# Designing a minibinder against a DUF433 domain

The target is a DUF433 domain-containing protein from Sphingobacteriaceae. Every structure and effect described here is predicted, and none rests on a binding measurement.

Target sequence: MITSKSIQKQNGVVVFTGTDIEISSLFNYLKAGKSTENFLNDYREVTLAQVLDVLEMADDYINSTSLTE

Starting binder sequence: MRERIRELLESPAMLAVFADVFLYIIIKLANGDEEESEEEIVRELIRVIIDSFREHGSEFDVDESDAVEILRALKRNRRLRRRFIRRFLKA

In silico complex, binder last:
């Protein structure tokens, strides 16, 4: 199963399921040099499992696509 | 692989670029829009890479040819992708 239940679209915004925390917030932390642990401590509604699912989902997509040519 | 592409992949900006690529993919998957072709998504990913380098690694004048090769390298090199993911998890 490559489709994840860890994200959902809410009012046009992609959030972690069961929260109002935007997926972009995770990636803003990572771009700023902060860790997933930093993010999870600040956004306690989000679980490590959800973050791992998000990262795996993006990696699986890259792995499955054709980018030759 | 050209030495320039290796330089870009090893640059400090690349972690942010990789994060921007991942974010774009997650947003596309969440929208579930089957109307966009893989070719259109690849074109958008190329733009994401260029824009991200412009913001985070502006000393590199990344063009479309560079971005295509970066995307190919990310696709082909699972070890590279996993290294970035480990940095996300432990940074």

The binder is a helical protein of 91 residues. Its second helix lays F22, I25 and I26 against a largely hydrophobic target surface that includes F27, A58, Y61 and I62. Its third and fourth helices meet the target's C-terminal loop around L67. In the fifth, R81 forms a salt bridge with target D59, while F88 and L89 lie near target T36 and L55.

Each round applies mutations to the best design so far. Mutated positions always belong to the binder.

## Round 1

The mutations are I to V at position 25 and R to N at position 72. Summary for the pair: a predicted neutral change. The smaller valine keeps target A58 and Y61 but no longer reaches I62, while N72 gains a hydrogen bond to the backbone of target T68. Neither mutation is kept.

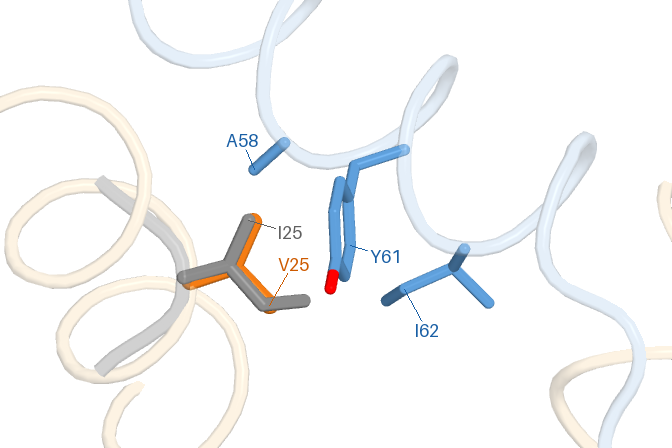
I to V at position 25 beside target A58, Y61 and I62, with the old side chain gray, the new one orange and target residues blue. These views use one predicted model apiece and draw its polar contacts as dashes; the text follows the consensus of the predictions, so the two can differ.

## Round 2

N changes to D at position 31, and F to N at position 88. Predicted engagement of the target wanes. D31 turns a hydrogen bond with target K9 into a salt bridge. N88 retains backbone bonding to target T36 but loses L55, so the cost may lie in replacing a large hydrophobic ring with a small polar group.

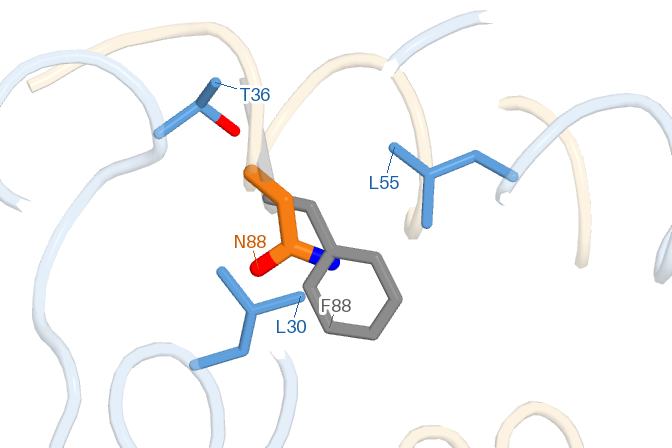
F to N at position 88, with target L30, T36 and L55.

## Round 3

D changes to S at position 20, and V to R at position 42. As far as predicted binding goes, the pair is beneficial. S20 gives up a salt bridge with target K31. R42 still rests against target L67 and adds a hydrogen bond to its backbone. Arginine plausibly suits this loop because it offers both a nonpolar stem and a hydrogen-bonding tip, though its effect is not isolated. Both mutations carry forward.

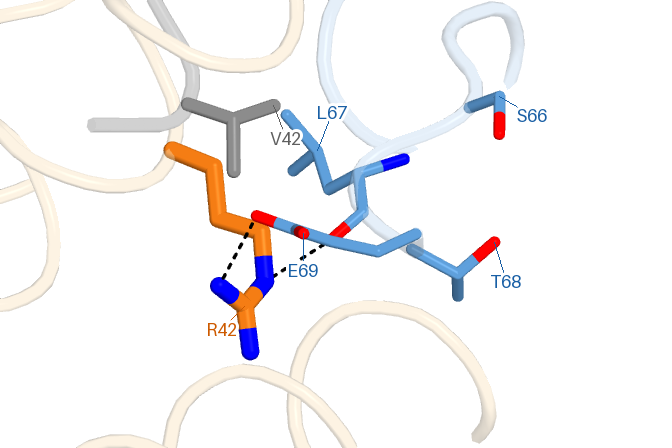
V to R at position 42, with target S66, L67, T68 and E69.

## Round 4

I changes to V at position 5, and K to N at position 75. Summary: no clear change in predicted binding. Position 5 lies away from the interface. K75 bonds to the backbone of target I62, N63 and T65, whereas the shorter N75 retains only the bond to I62, apparently at little cost. The round 3 design stays.

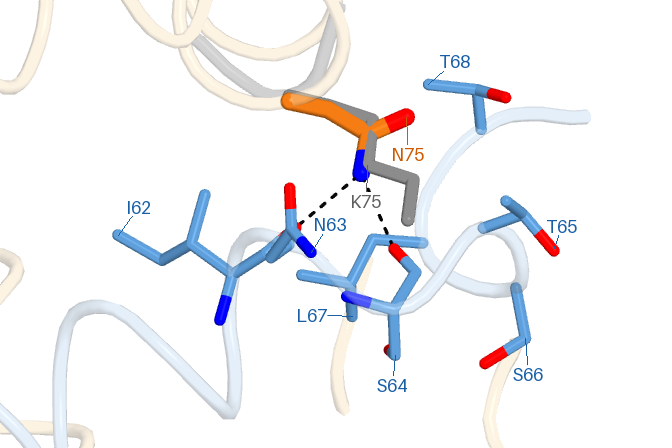
K to N at position 75, with the target stretch from I62 to T68.

## Round 5

This round makes I to D at position 25, R to N at 81, F to I at 88 and K to R at 90. Predicted engagement falls sharply. D25 loses target A58 and puts a charge against a hydrophobic patch. N81 loses the salt bridge to target D59 and the hydrogen bond to N63, and I88 loses target L55 and T36. Any of these could contribute; position 90 has little contact to lose.

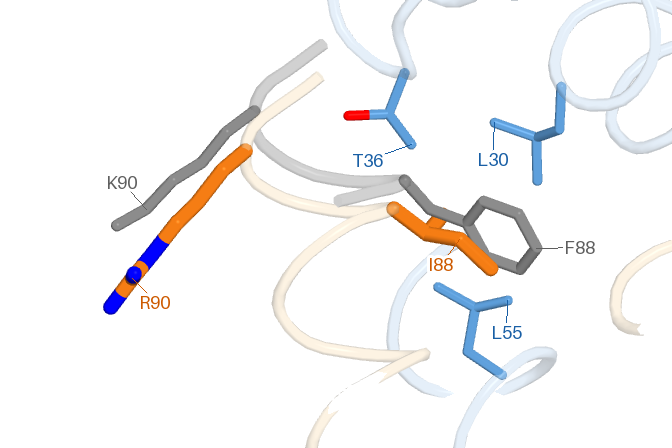
F to I at position 88 and K to R at position 90, with target L30, T36 and L55.

## Round 6

The mutations are L to E at position 23, E to D at 38, K to Q at 75 and A to E at 91. For binding, the set is predicted to be neutral. E23 gains a hydrogen bond to target S24 and a salt bridge to K31, and Q75 bonds along the target loop at T65, L67 and T68. D38 and E91 only graze the surface. The new bonds bring no net gain, and nothing is kept.

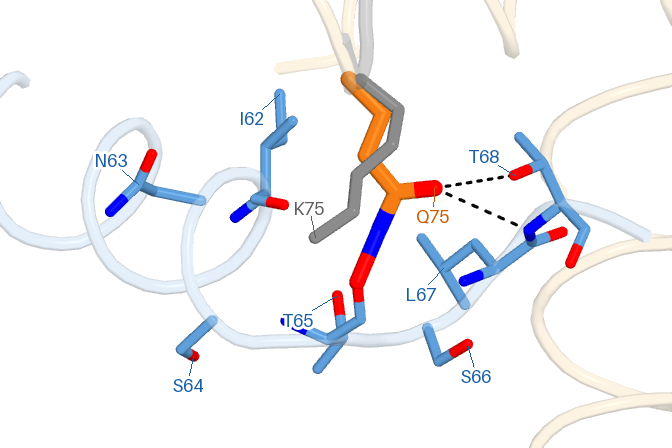
K to Q at position 75, with target residues I62 through T68.

## Round 7

Here A changes to V at position 16, F to L at 22, E to R at 38 and K to V at 75. Summary: a predicted setback. F22 spans target F27, L55, A58, D59 and I62, but L22 reaches only F27. V75 has no polar group to bond with the target backbone. These losses seem to outweigh R38's new contact with target S66 and L67, while V16 simply stays against target K31.

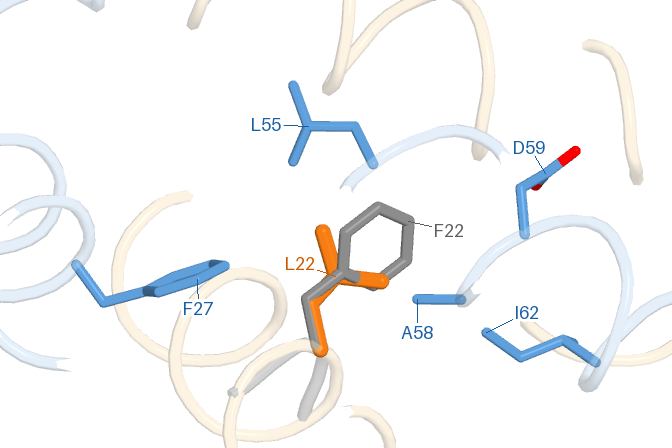
F to L at position 22, with target F27, L55, A58, D59 and I62.

## Round 8

The mutations are S to D at position 20, F to Y at 22, I to S at 25 and A to V at 30. Modelled engagement weakens. D20 restores the salt bridge with target K31, and V30 adds target I7. Y22 bonds to target D59 but loses L55 and I62, and S25 offers its old neighbours less hydrophobic surface. Hydroxyl groups may be poorly suited to this patch.

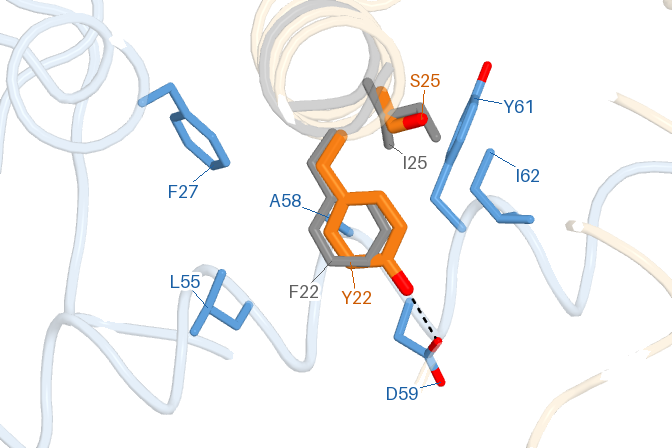
F to Y at position 22 and I to S at position 25, with target F27, L55, A58, D59, Y61 and I62.

## Round 9

This round makes I to M at position 25, I to E at 26, L to Y at 74 and R to F at 81. For predicted binding, the set is severely detrimental. The binder cannot be placed reliably, so the new contacts are unknown. I26 had nestled among target I23, F27, V54, M57 and A58, where burying a charge should be costly. F81 also cannot replace the salt bridge to target D59.

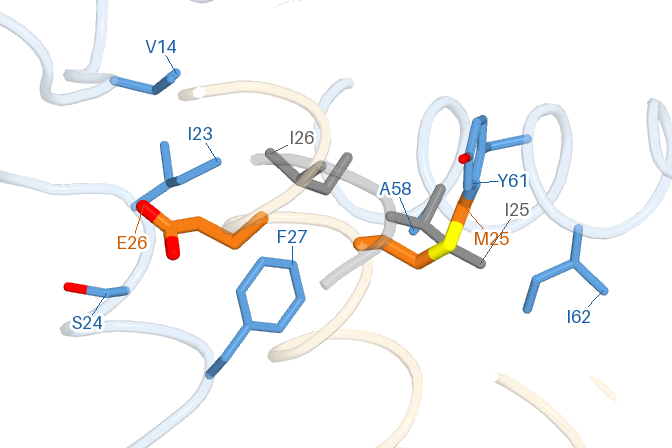
I to E at position 26 and I to M at position 25, with target V14, I23, S24, F27, A58, Y61 and I62.

## Round 10

A changes to V at position 30, E to L at 39, I to L at 85 and K to N at 90. Summary: predicted binding is about the same. V30 touches target I7 as well as V14, and L85 remains against target D59. Positions 39 and 90 contribute little contact in either form. The changes appear tolerated but are not kept.

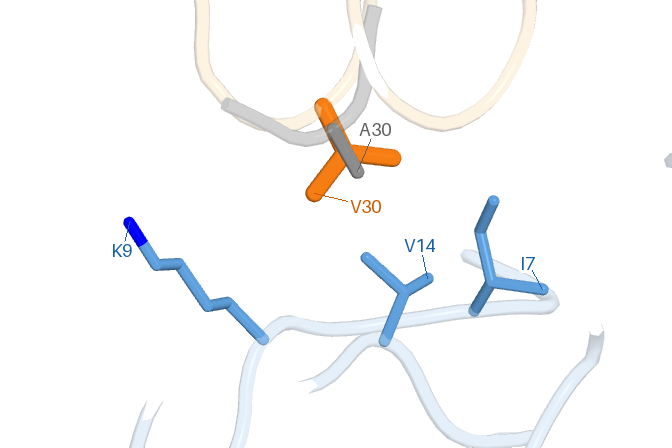
A to V at position 30, with target I7, K9 and V14.

## Round 11

A changes to D at position 19, and L to M at position 89. Predicted engagement declines. D19 brings a charge against the ring of target F27, and binder F22 loses its contact with that ring. M89 keeps target L52 but not T36. Disturbed hydrophobic packing is a plausible cause, though either mutation could be responsible.

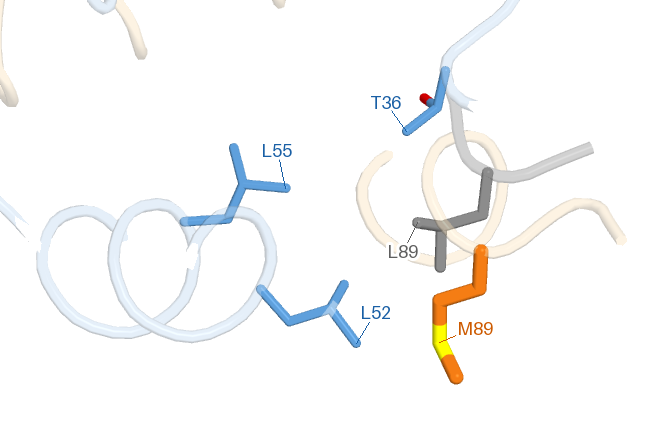
L to M at position 89, with target T36, L52 and L55.

## Round 12

The mutations are A to E at position 16, I to A at 25, I to A at 26 and L to V at 71. As far as predicted binding goes, they are detrimental. A25 loses target I62, and A26 hardly reaches the surface that isoleucine covered, probably leaving the hydrophobic centre underfilled. Contacts at positions 16 and 71 change little.

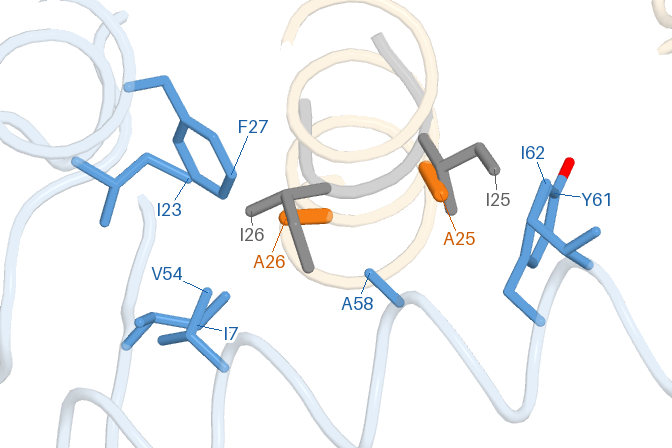
I to A at positions 26 and 25, with target I7, I23, F27, V54, A58, Y61 and I62.

## Round 13

K changes to E at position 75, and R to K at position 81. Summary: a setback in predicted binding. E75 loses the backbone hydrogen bonds, as expected of a carboxylate that cannot donate to carbonyls. K81 keeps the bond to target N63 but loses the salt bridge to D59, suggesting that positive charge alone does not reproduce arginine's reach and geometry.

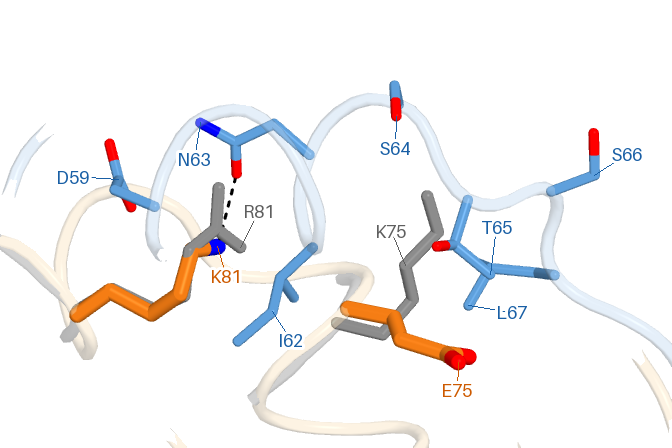
K to E at position 75 and R to K at position 81, with target D59 and I62 through L67.

## Round 14

This round makes F to L at position 22, L to Q at 23, H to Y at 56 and F to L at 88. Predicted engagement persists essentially unchanged. Both leucines cover less of the target than the rings they replace. Q23 bonds to target S24 and K31, and Y56 leans against K31, which may compensate. The round 3 design remains the best so far.

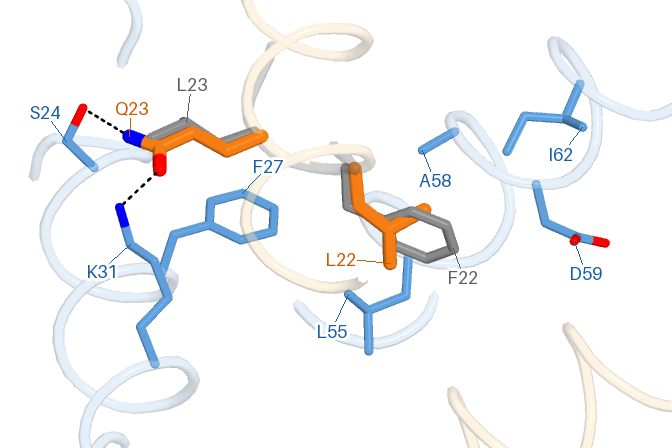
F to L at position 22 and L to Q at position 23, with target S24, F27, K31, L55, A58, D59 and I62.

## Round 15

The mutations are L to E at position 23, E to P at 38, I to V at 41 and K to N at 75. For binding, the set is predicted to be beneficial. E23 bonds to target S24 and pairs with K31 while still touching F27. V41 settles against target Y61 and L67, and N75 bonds to the backbone of target I62, T65 and L67. P38 makes little contact.

E23 and N75 each appeared in neutral rounds, so the gain may depend on the combination. All of these mutations carry forward.

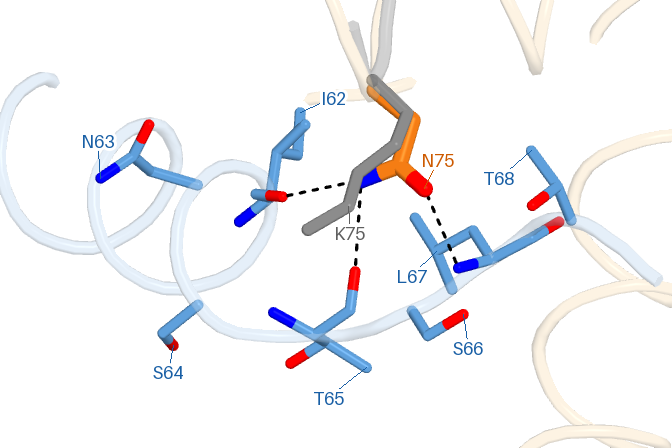
K to N at position 75, with the target segment from I62 to T68.

## Round 16

L changes to E at position 29, R to L at 81, L to H at 89 and K to L at 90. Summary: a predicted step backward. L81 touches target I62 but loses the polar bonds to D59 and N63, a plausible cost. H89 bonds to target T36 but loses L52, E29 places a charge beside target Y61, and L90 draws away from target S35.

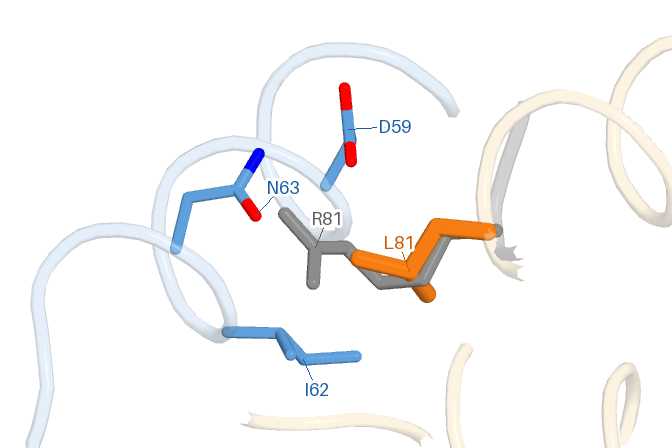
R to L at position 81, with target D59, I62 and N63.

## Round 17

The mutations are K to Q at position 28, A to V at 30, R to Q at 42 and L to H at 74. Predicted engagement drops steeply. Q28 loses target Y61 and Q42 loses target T68, while V30 and H74 gain contact. Binder L45 also loses target L67, so the hold on the loop may loosen. These modest shifts do not fully explain so large a drop.

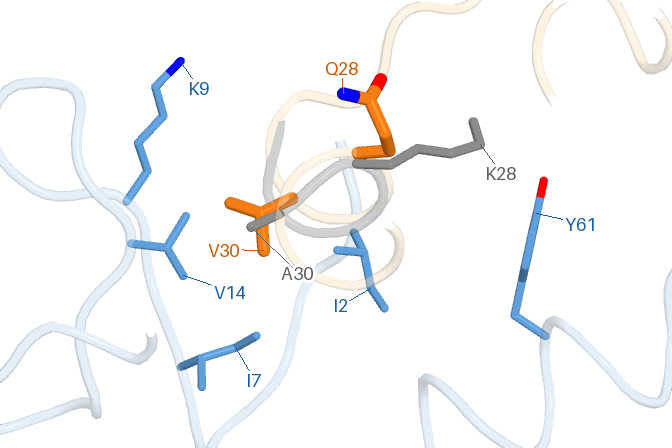
A to V at position 30 and K to Q at position 28, with target I2, I7, K9, V14 and Y61.

## Round 18

This round makes I to V at position 46, N to H at 75, R to E at 76 and F to L at 88. For predicted binding, the set is detrimental. H75 keeps the backbone bond to target T65 but loses those to I62 and L67, and L88 loses target L55 and T36. Positions 46 and 76 have little or no contact, which points tentatively to the other sites.

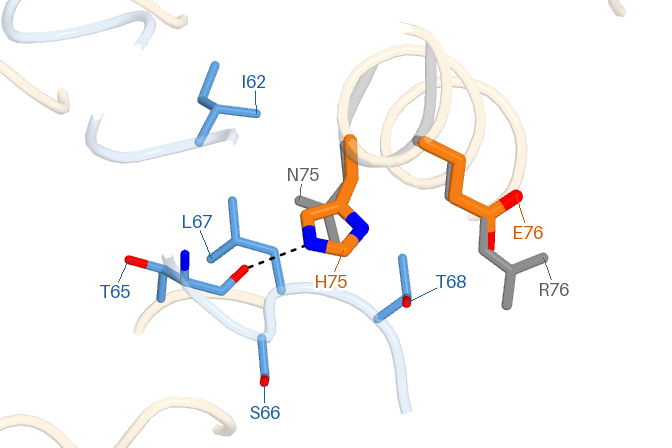
N to H at position 75 and R to E at position 76, with target I62, T65, S66, L67 and T68.

## Round 19

F changes to Y at position 22, R to F at 42, R to Y at 81 and F to M at 88. Summary: a large predicted setback. Y22 and F42 keep their target neighbours, although binder L45 and L71 lose target L67. Y81 replaces the salt bridge to target D59 with a hydrogen bond and loses N63, while M88 loses target L55 and T36. Several losses probably add up.

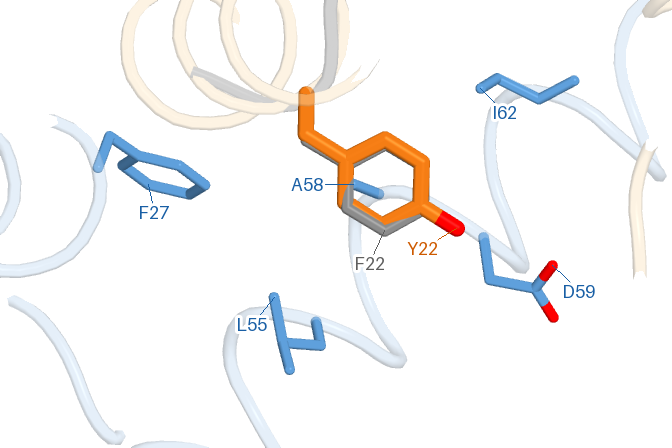
F to Y at position 22, with target F27, L55, A58, D59 and I62.

## What this target wants from a binder

The best design overall comes from round 15, with a confidently modelled interface and better predicted binding than the start. It carries S20 and R42 from round 3, together with E23, P38, V41 and N75.

Final binder sequence: MRERIRELLESPAMLAVFASVFEYIIIKLANGDEEESPEEVRRELIRVIIDSFREHGSEFDVDESDAVEILRALNRNRRLRRRFIRRFLKA

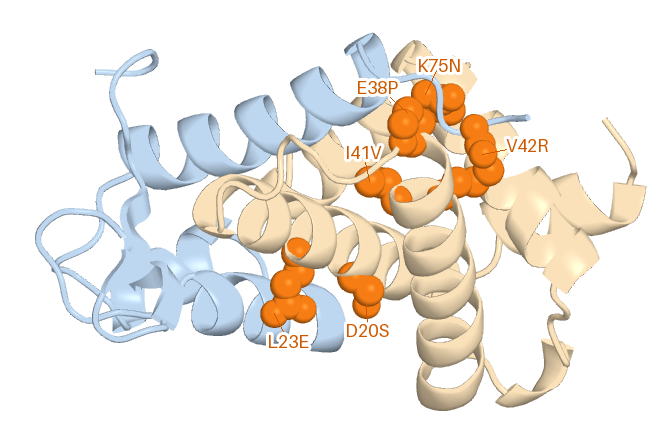
The whole final complex, with the target pale blue, the binder pale orange and side chains that differ from the start as orange spheres.

Because mutations always come in groups, the preferences at single positions are inferences. The predictions favor a hydrophobic centre of binder F22, I25 and I26 against the target surface around F27, A58, Y61 and I62. Binder F88 and L89 extend that cover to target L30, T36, L52 and L55. Valine at 25, and leucine at 22 and 88, can be tolerated in some combinations.

Around this centre, the predictions favor well-placed polar groups. Binder R81 pairs with target D59 and N63, and every variant replacing it fares worse. Binder E23 suits target S24 and K31. The target's C-terminal loop is best met by arginine at 42, valine at 41 and a hydrogen-bond donor such as asparagine at 75.

The predictions argue against charged or very small residues at binder positions 25 and 26, tyrosine at 22, replacing either arginine at 42 or 81, and side chains at 75 that cannot donate hydrogen bonds to the target backbone.